Engineer: The target is a phage tail assembly protein from Comamonas: MSNKTVENNDNSKSVTLDTPLTLPSGTVITTVIVRKPSAGALRGLALSDLLRLQTDAIQTILPRVTEPMIVKQEVQNLDPADLVQLGTAVSSFLLPKADRADFQSE

The starting design is a 66-residue minibinder: MERRRRRRARRILRTLEAYLDAVMAYFGDDALEDVEYNMRGALEEAGVPYSDIRRLIRRVRRRHAR

Modelled complex:
Amino acid sequence: MSNKTVENNDNSKSVTLDTPLTLPSGTVITTVIVRKPSAGALRGLALSDLLRLQTDAIQTILPRVTEPMIVKQEVQNLDPADLVQLGTAVSSFLLPKADRADFQSE
Amino acid sequence: MERRRRRRARRILRTLEAYLDAVMAYFGDDALEDVEYNMRGALEEAGVPYSDIRRLIRRVRRRHAR
């Protein structure tokens, strides 16, 4: 097995698209970098909506956190599988780290 | 069945399972149900059978129950 485990959860995650995306320049991309949302990128959005993967919230934040930028028009045309992948990637940054034991609610 | 559809579904379920484990651990069963509700349409359009979605939810739920 030559595939390396990619650890992208510091500030960005790499997402491989099921359906390649053609940019206005004519360049076809198959990989999108999803960046950890800044406070500015989250403005106007409820964290609970993103955590629950509400489609409207995901589609609103994606142009703010993708490189190359997936603009509104391209977001509307995303393959459903890619919408799920990109949505989970961005929303996972809003979760506490899975291997920290200090998150408890009382 | 179509190889592309099967490969797509497997990838989606693997990604979603990791996410749902965290959602269940930190926010509980109600949030888990909400994710399923919000994503069901996209998942089915992507080729993920609803029975597989339900099995995934049950597996996550069982992993976090006593």

Where does it sit?

Analyst: Two binder helices cover the target's L51, L53, P80, A81, V84 and L95, with the target's charged D18, D79 and R52 nearby. Both the structures and the changes in binding are computed predictions, not measurements. Each candidate mutates the template, our best binder so far.

Engineer: Take M39->W + A42->W, in helix 2. M39 rests against target L53 and V84, while A42 grazes P80 and V84.

Analyst: That is predicted to be very harmful. W42 reaches target T55 and L83, but W39 loses V84, and binder Y19 and A22 lose target L95. Two bulky rings probably shift the helices.

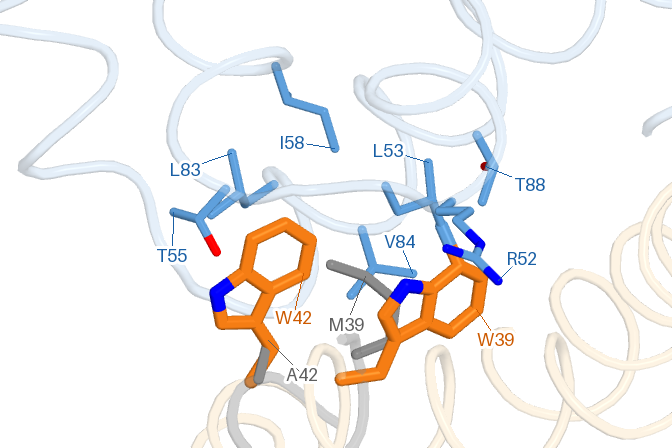
M39->W + A42->W near target L53, T55, L83 and V84, with old side chains gray, new ones orange and target residues blue. Dashes in these pictures mark polar contacts in a single prediction; the description keeps to bonds found in a majority of the models.

Engineer: And T15->N + A42->L? T15, in helix 1, only brushes target T88, and A42 is still loosely seated.

Analyst: This candidate is predicted to bind more tightly and becomes the template. L42 nestles against target P80, L83 and V84, while N15 lightly meets Q85 and T88. Filling that hydrophobic patch is the likelier cause, though neither mutation appears alone.

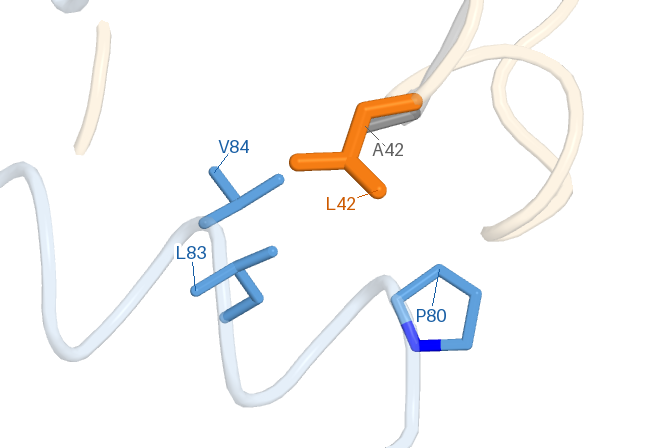
A42->L with target P80, L83 and V84.

Engineer: What about V35->E + M39->V? In helix 2, V35 contacts target R52 and L53, and M39 spans L53 and V84.

Analyst: Binding is predicted to be far weaker, and no reliable pose emerges. Putting charge beside the target's leucine while shortening the methionine may undermine the hydrophobic center.

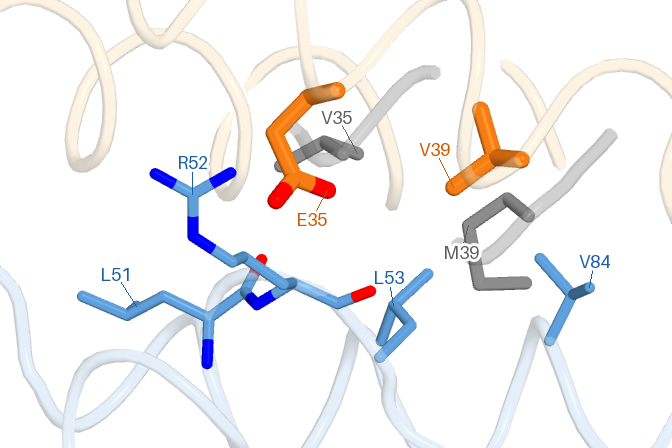
V35->E + M39->V with target L51, R52, L53 and V84.

Engineer: In helix 1, R11 forms a salt bridge with target D18, and A22 leans on L95. How does R11->L + A22->G fare?

Analyst: It is predicted to be helpful, so both carry forward. L11 just reaches target Q85 and G22 hardly meets L95, while binder R8 and I12 settle against target D18 and Q85. The helix may seat better, but the contacts don't clearly explain the gain.

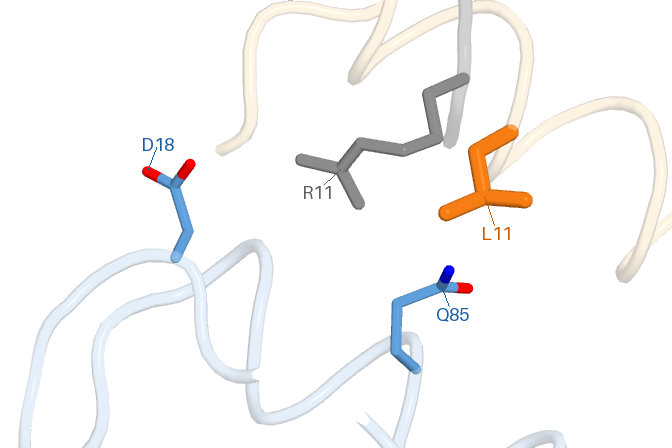
R11->L with target D18 and Q85.

Engineer: Consider L16->E + Y19->K, in helix 1. L16 skims target L53 and T88. Y19 hydrogen-bonds to target L51's backbone and lies among L51, L53, T88, S91, S92 and L95.

Analyst: The pair is predicted to be severely harmful. The binder adopts a different pose, with K19 against target L23 and P68, and E16 near P68 and M69. The original, largely nonpolar pocket presumably cannot accommodate these charges.

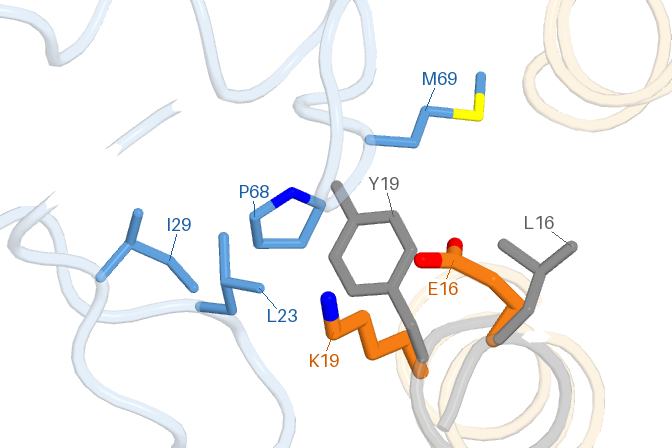
L16->E + Y19->K near target L23, I29, P68 and M69, with the old binder laid onto the new pose.

Engineer: How about R4->H + E45->A? R4 bonds to target D18's side chain and backbone, and E45 rests on P80.

Analyst: That is predicted to be harmless, with no real gain, so the template stays. H4 hydrogen-bonds to target D18 and A45 still meets P80. Neither charge seems essential.

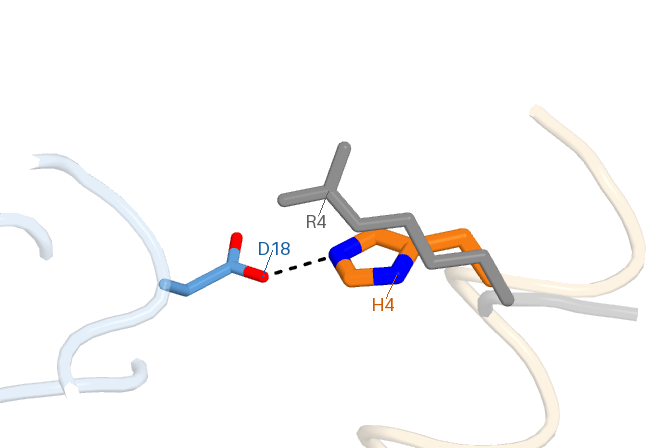
R4->H with target D18.

Engineer: Now R8->V + L11->H + A31->G. R8 touches target A81 and forms a salt bridge with D18. L11 grazes target Q85, and A31 grazes R52.

Analyst: This one is predicted to bind more weakly. V8 keeps only target A81, H11 hydrogen-bonds to Q85, and G31 has no lasting contact. The missing salt bridge is a plausible cause, although glycine could also loosen helix 2.

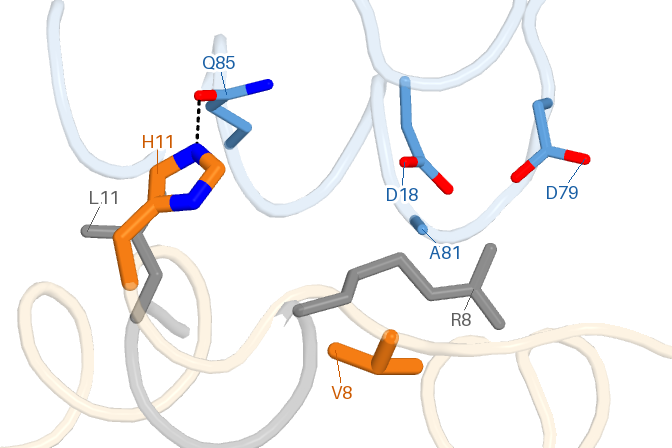
R8->V + L11->H with target D18, D79, A81 and Q85.

Engineer: What of Y19->W + F27->Q + L43->A? Y19 occupies its pocket, F27 lies against target L51, and L43 against V84.

Analyst: Together they are predicted to be very harmful. W19 loses the hydrogen bond to target L51, along with S92 and L95. Q27 scarcely reaches target L51, and A43 releases V84. Tryptophan lacks tyrosine's hydroxyl, which may matter, but the blame can't be divided.

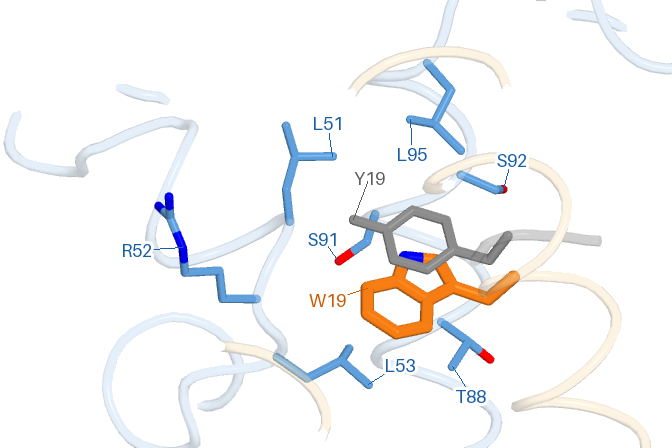
Y19->W with target L51, L53, T88, S91, S92 and L95.

Engineer: Try A25->I + N38->Q + L42->G. A25 has no stable contact, N38 bonds to target R52's backbone and touches Q54, and L42 covers P80, L83 and V84.

Analyst: The candidate is predicted to bind much more weakly. I25 brushes target D99, Q38 bonds to T55's backbone instead, and G42 only skims P80. Glycine likely empties the hydrophobic patch and destabilizes the helix.

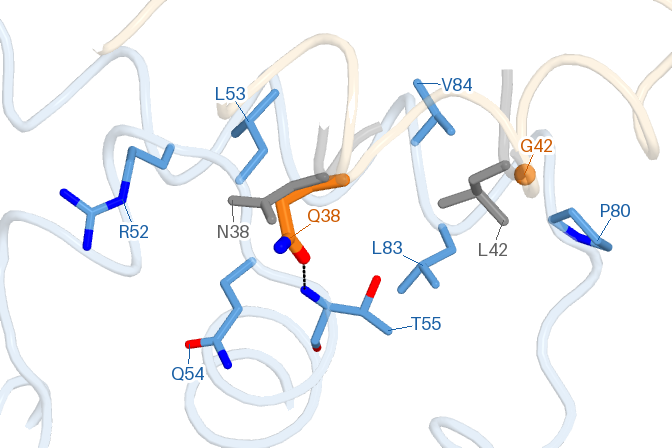
N38->Q + L42->G with target R52, Q54, T55, P80, L83 and V84.

Engineer: And Y19->G + A46->V? Y19 sits between target L51 and L95, and A46 lies against P80 and A81.

Analyst: Predicted binding is far weaker, with no dependable pose. Removing the ring probably leaves a cavity, and valine might crowd the target's P80.

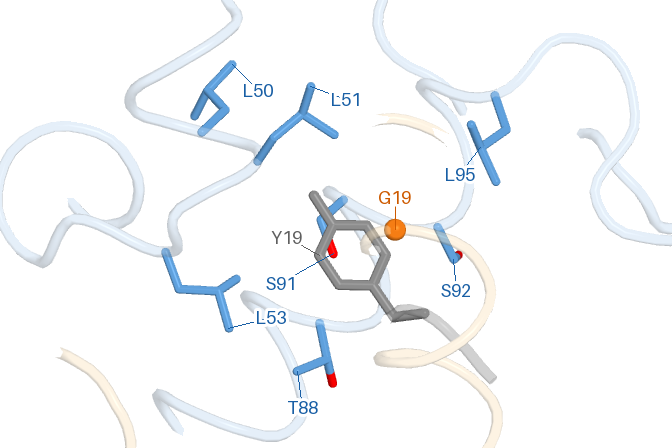
Y19->G with target L51, L53, T88 and L95.

Engineer: Next is R3->A + D34->E. R3 makes no persistent contact, while D34, in helix 2, forms a salt bridge with target R52.

Analyst: These are predicted to be harmless but no better, so neither is kept. A3 stays off the target, and E34 preserves the bridge. Either acid apparently suits the arginine.

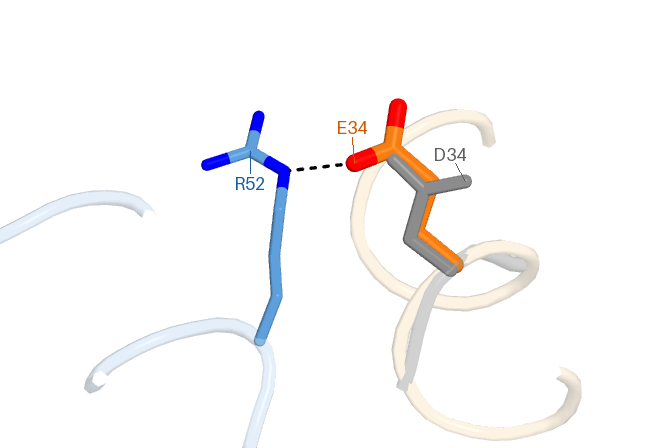
D34->E with target R52.

Engineer: What happens with L11->I + L16->S + L42->I? L11 lightly touches target Q85, L16 skims L53 and T88, and L42 covers P80, L83 and V84.

Analyst: It is predicted to be strongly harmful. I11 still grazes target Q85 and S16 brushes V84, but I42 misses L83 and binder M39 loses target V84. Isoleucine's branching may fit poorly, and serine may weaken the packing between the binder's helices.

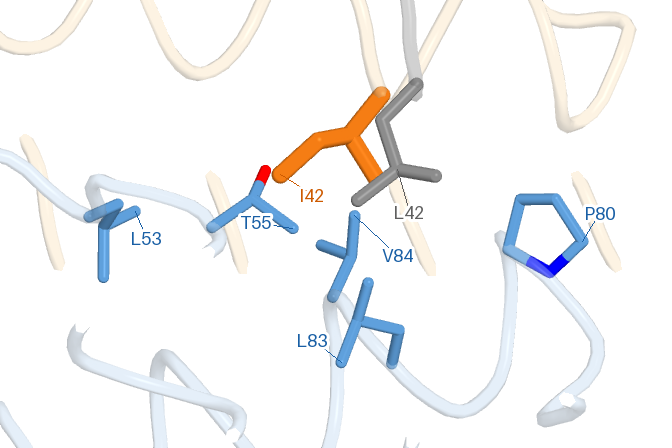
L42->I with target P80, L83 and V84.

Engineer: Then L11->S + D34->Y? L11 is near target Q85, and D34 pairs with R52.

Analyst: That is predicted to bind far more weakly. S11 and binder N15 gain hydrogen bonds to target Q85, but Y34 meets R52 without a salt bridge. Binder V35 and N38 also lose target L53 and Q54, suggesting that helix 2 slips.

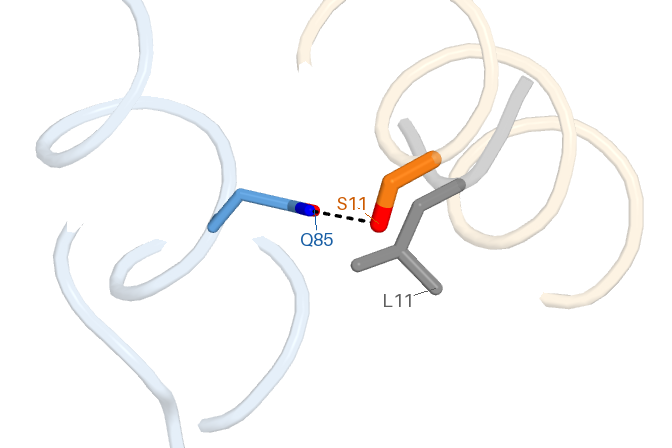
L11->S with target Q85.

Engineer: Take V23->L + F27->Q + E45->A. V23 hardly reaches target L51 and L95, F27 lies against L51, and E45 against P80.

Analyst: The combination is predicted to be helpful and becomes the template. L23 bridges target L51 and L95, Q27 hydrogen-bonds to R52, and A45 keeps P80. Binder Y26 also gains target L51 and L95, and binder A31 gains R52. Leucine's longer reach plausibly completes a hydrophobic cluster. Q27 appeared in a much weaker prediction earlier, so its companions evidently matter.

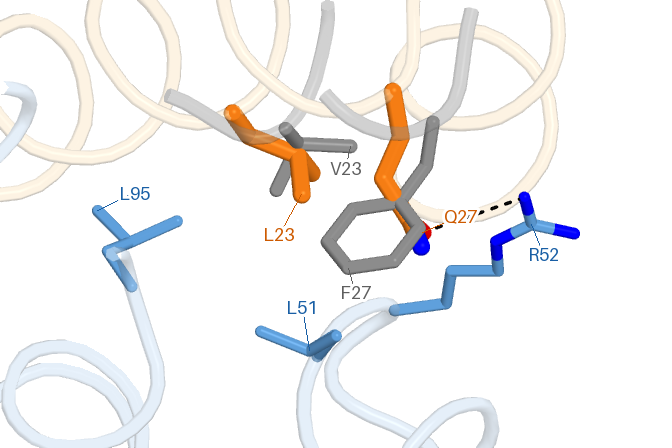
V23->L + F27->Q with target L51, R52 and L95.

Engineer: What about D34->S + N38->Y? D34 pairs with target R52's side chain, while N38 bonds to its backbone and touches Q54.

Analyst: They are predicted to be harmful. Both still touch target R52, and Y38 keeps Q54, but the salt bridge and backbone bond vanish, as does binder Q27's hydrogen bond. Contact alone seems a poor substitute for that polar network.

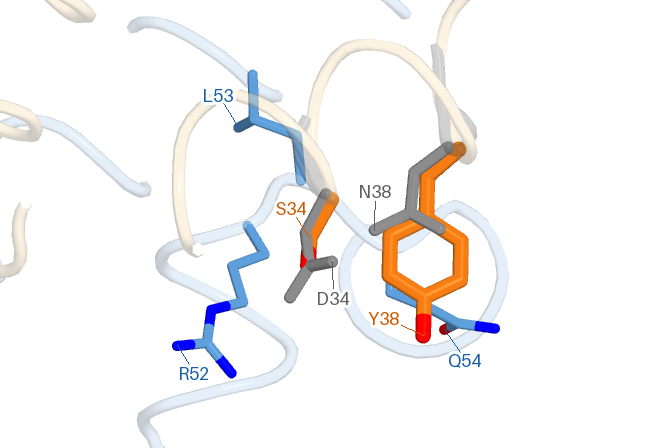
D34->S + N38->Y with target R52, L53 and Q54.

Engineer: And G22->D + D34->Y + A45->I? G22 is marginally near target L95 and D99, D34 pairs with R52, and A45 rests on P80.

Analyst: Binding is predicted to be much weaker. Y34 again lacks the bridge, D22 puts charge near target L95, and I45 only grazes P80. Binder L11 also loses the target's tail, at Q104 and E106. Any of the three could contribute.

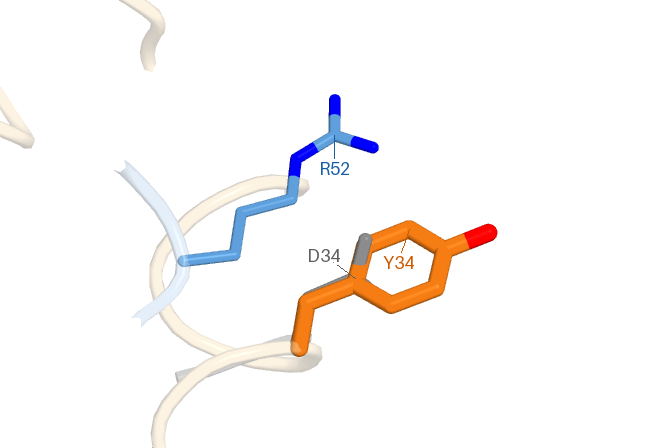
D34->Y with target R52.

Engineer: Consider N15->A + A45->R. In this template, N15 lies against target F103 and Q104 and bonds to Q104's backbone. A45 touches target P80.

Analyst: This is predicted to be very harmful. A15 merely brushes target T88, R45 scarcely meets P80, and binder L11 and I12 lose the target's tail and Q85. The asparagine may help hold that tail, though larger residues at 45 accompany the same losses in both cases.

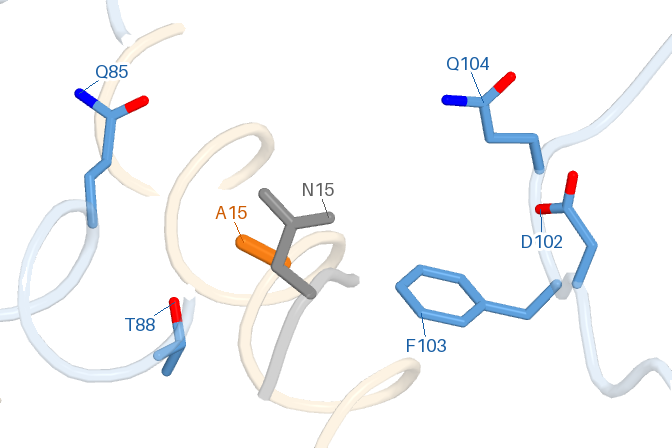
N15->A with target Q85, T88, F103 and Q104.

Engineer: Which design comes out best?

Analyst: The one carrying R11->L + T15->N + A22->G + V23->L + F27->Q + A42->L + E45->A. It has a confidently modelled interface and is predicted to bind far more tightly than the start: MERRRRRRARLILRNLEAYLDGLMAYQGDDALEDVEYNMRGLLEAAGVPYSDIRRLIRRVRRRHAR

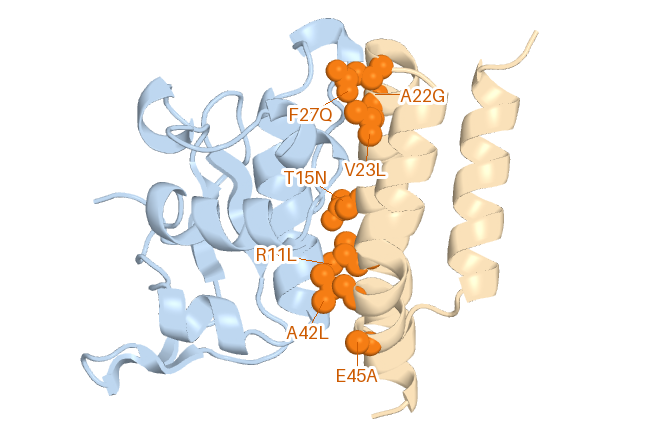
The final complex, with the target pale blue, the binder pale orange and side chains that differ from the start as orange spheres.

Engineer: So what does this target want from a binder?

Analyst: The predictions favor a well-fitted hydrophobic center. That means binder tyrosine at 19, bonded to target L51's backbone, and leucine at 23, with Y26, against target L51 and L95. On helix 2, they favor V35 and M39 over target L53, and leucine at 42 over target P80, L83 and V84.

Around that center, they favor an acid at binder 34 for target R52, supported by Q27 and N38, and binder R8 for target D18 and D79. Binder L11 and N15 meet the target's tail, a potentially flexible and less certain contact.

They disfavor charges at binder 16, 19 or 35, replacing Y19, losing the acid at 34, and tryptophan, glycine or isoleucine at 42. Because these mutations come in combinations, each individual preference remains an inference.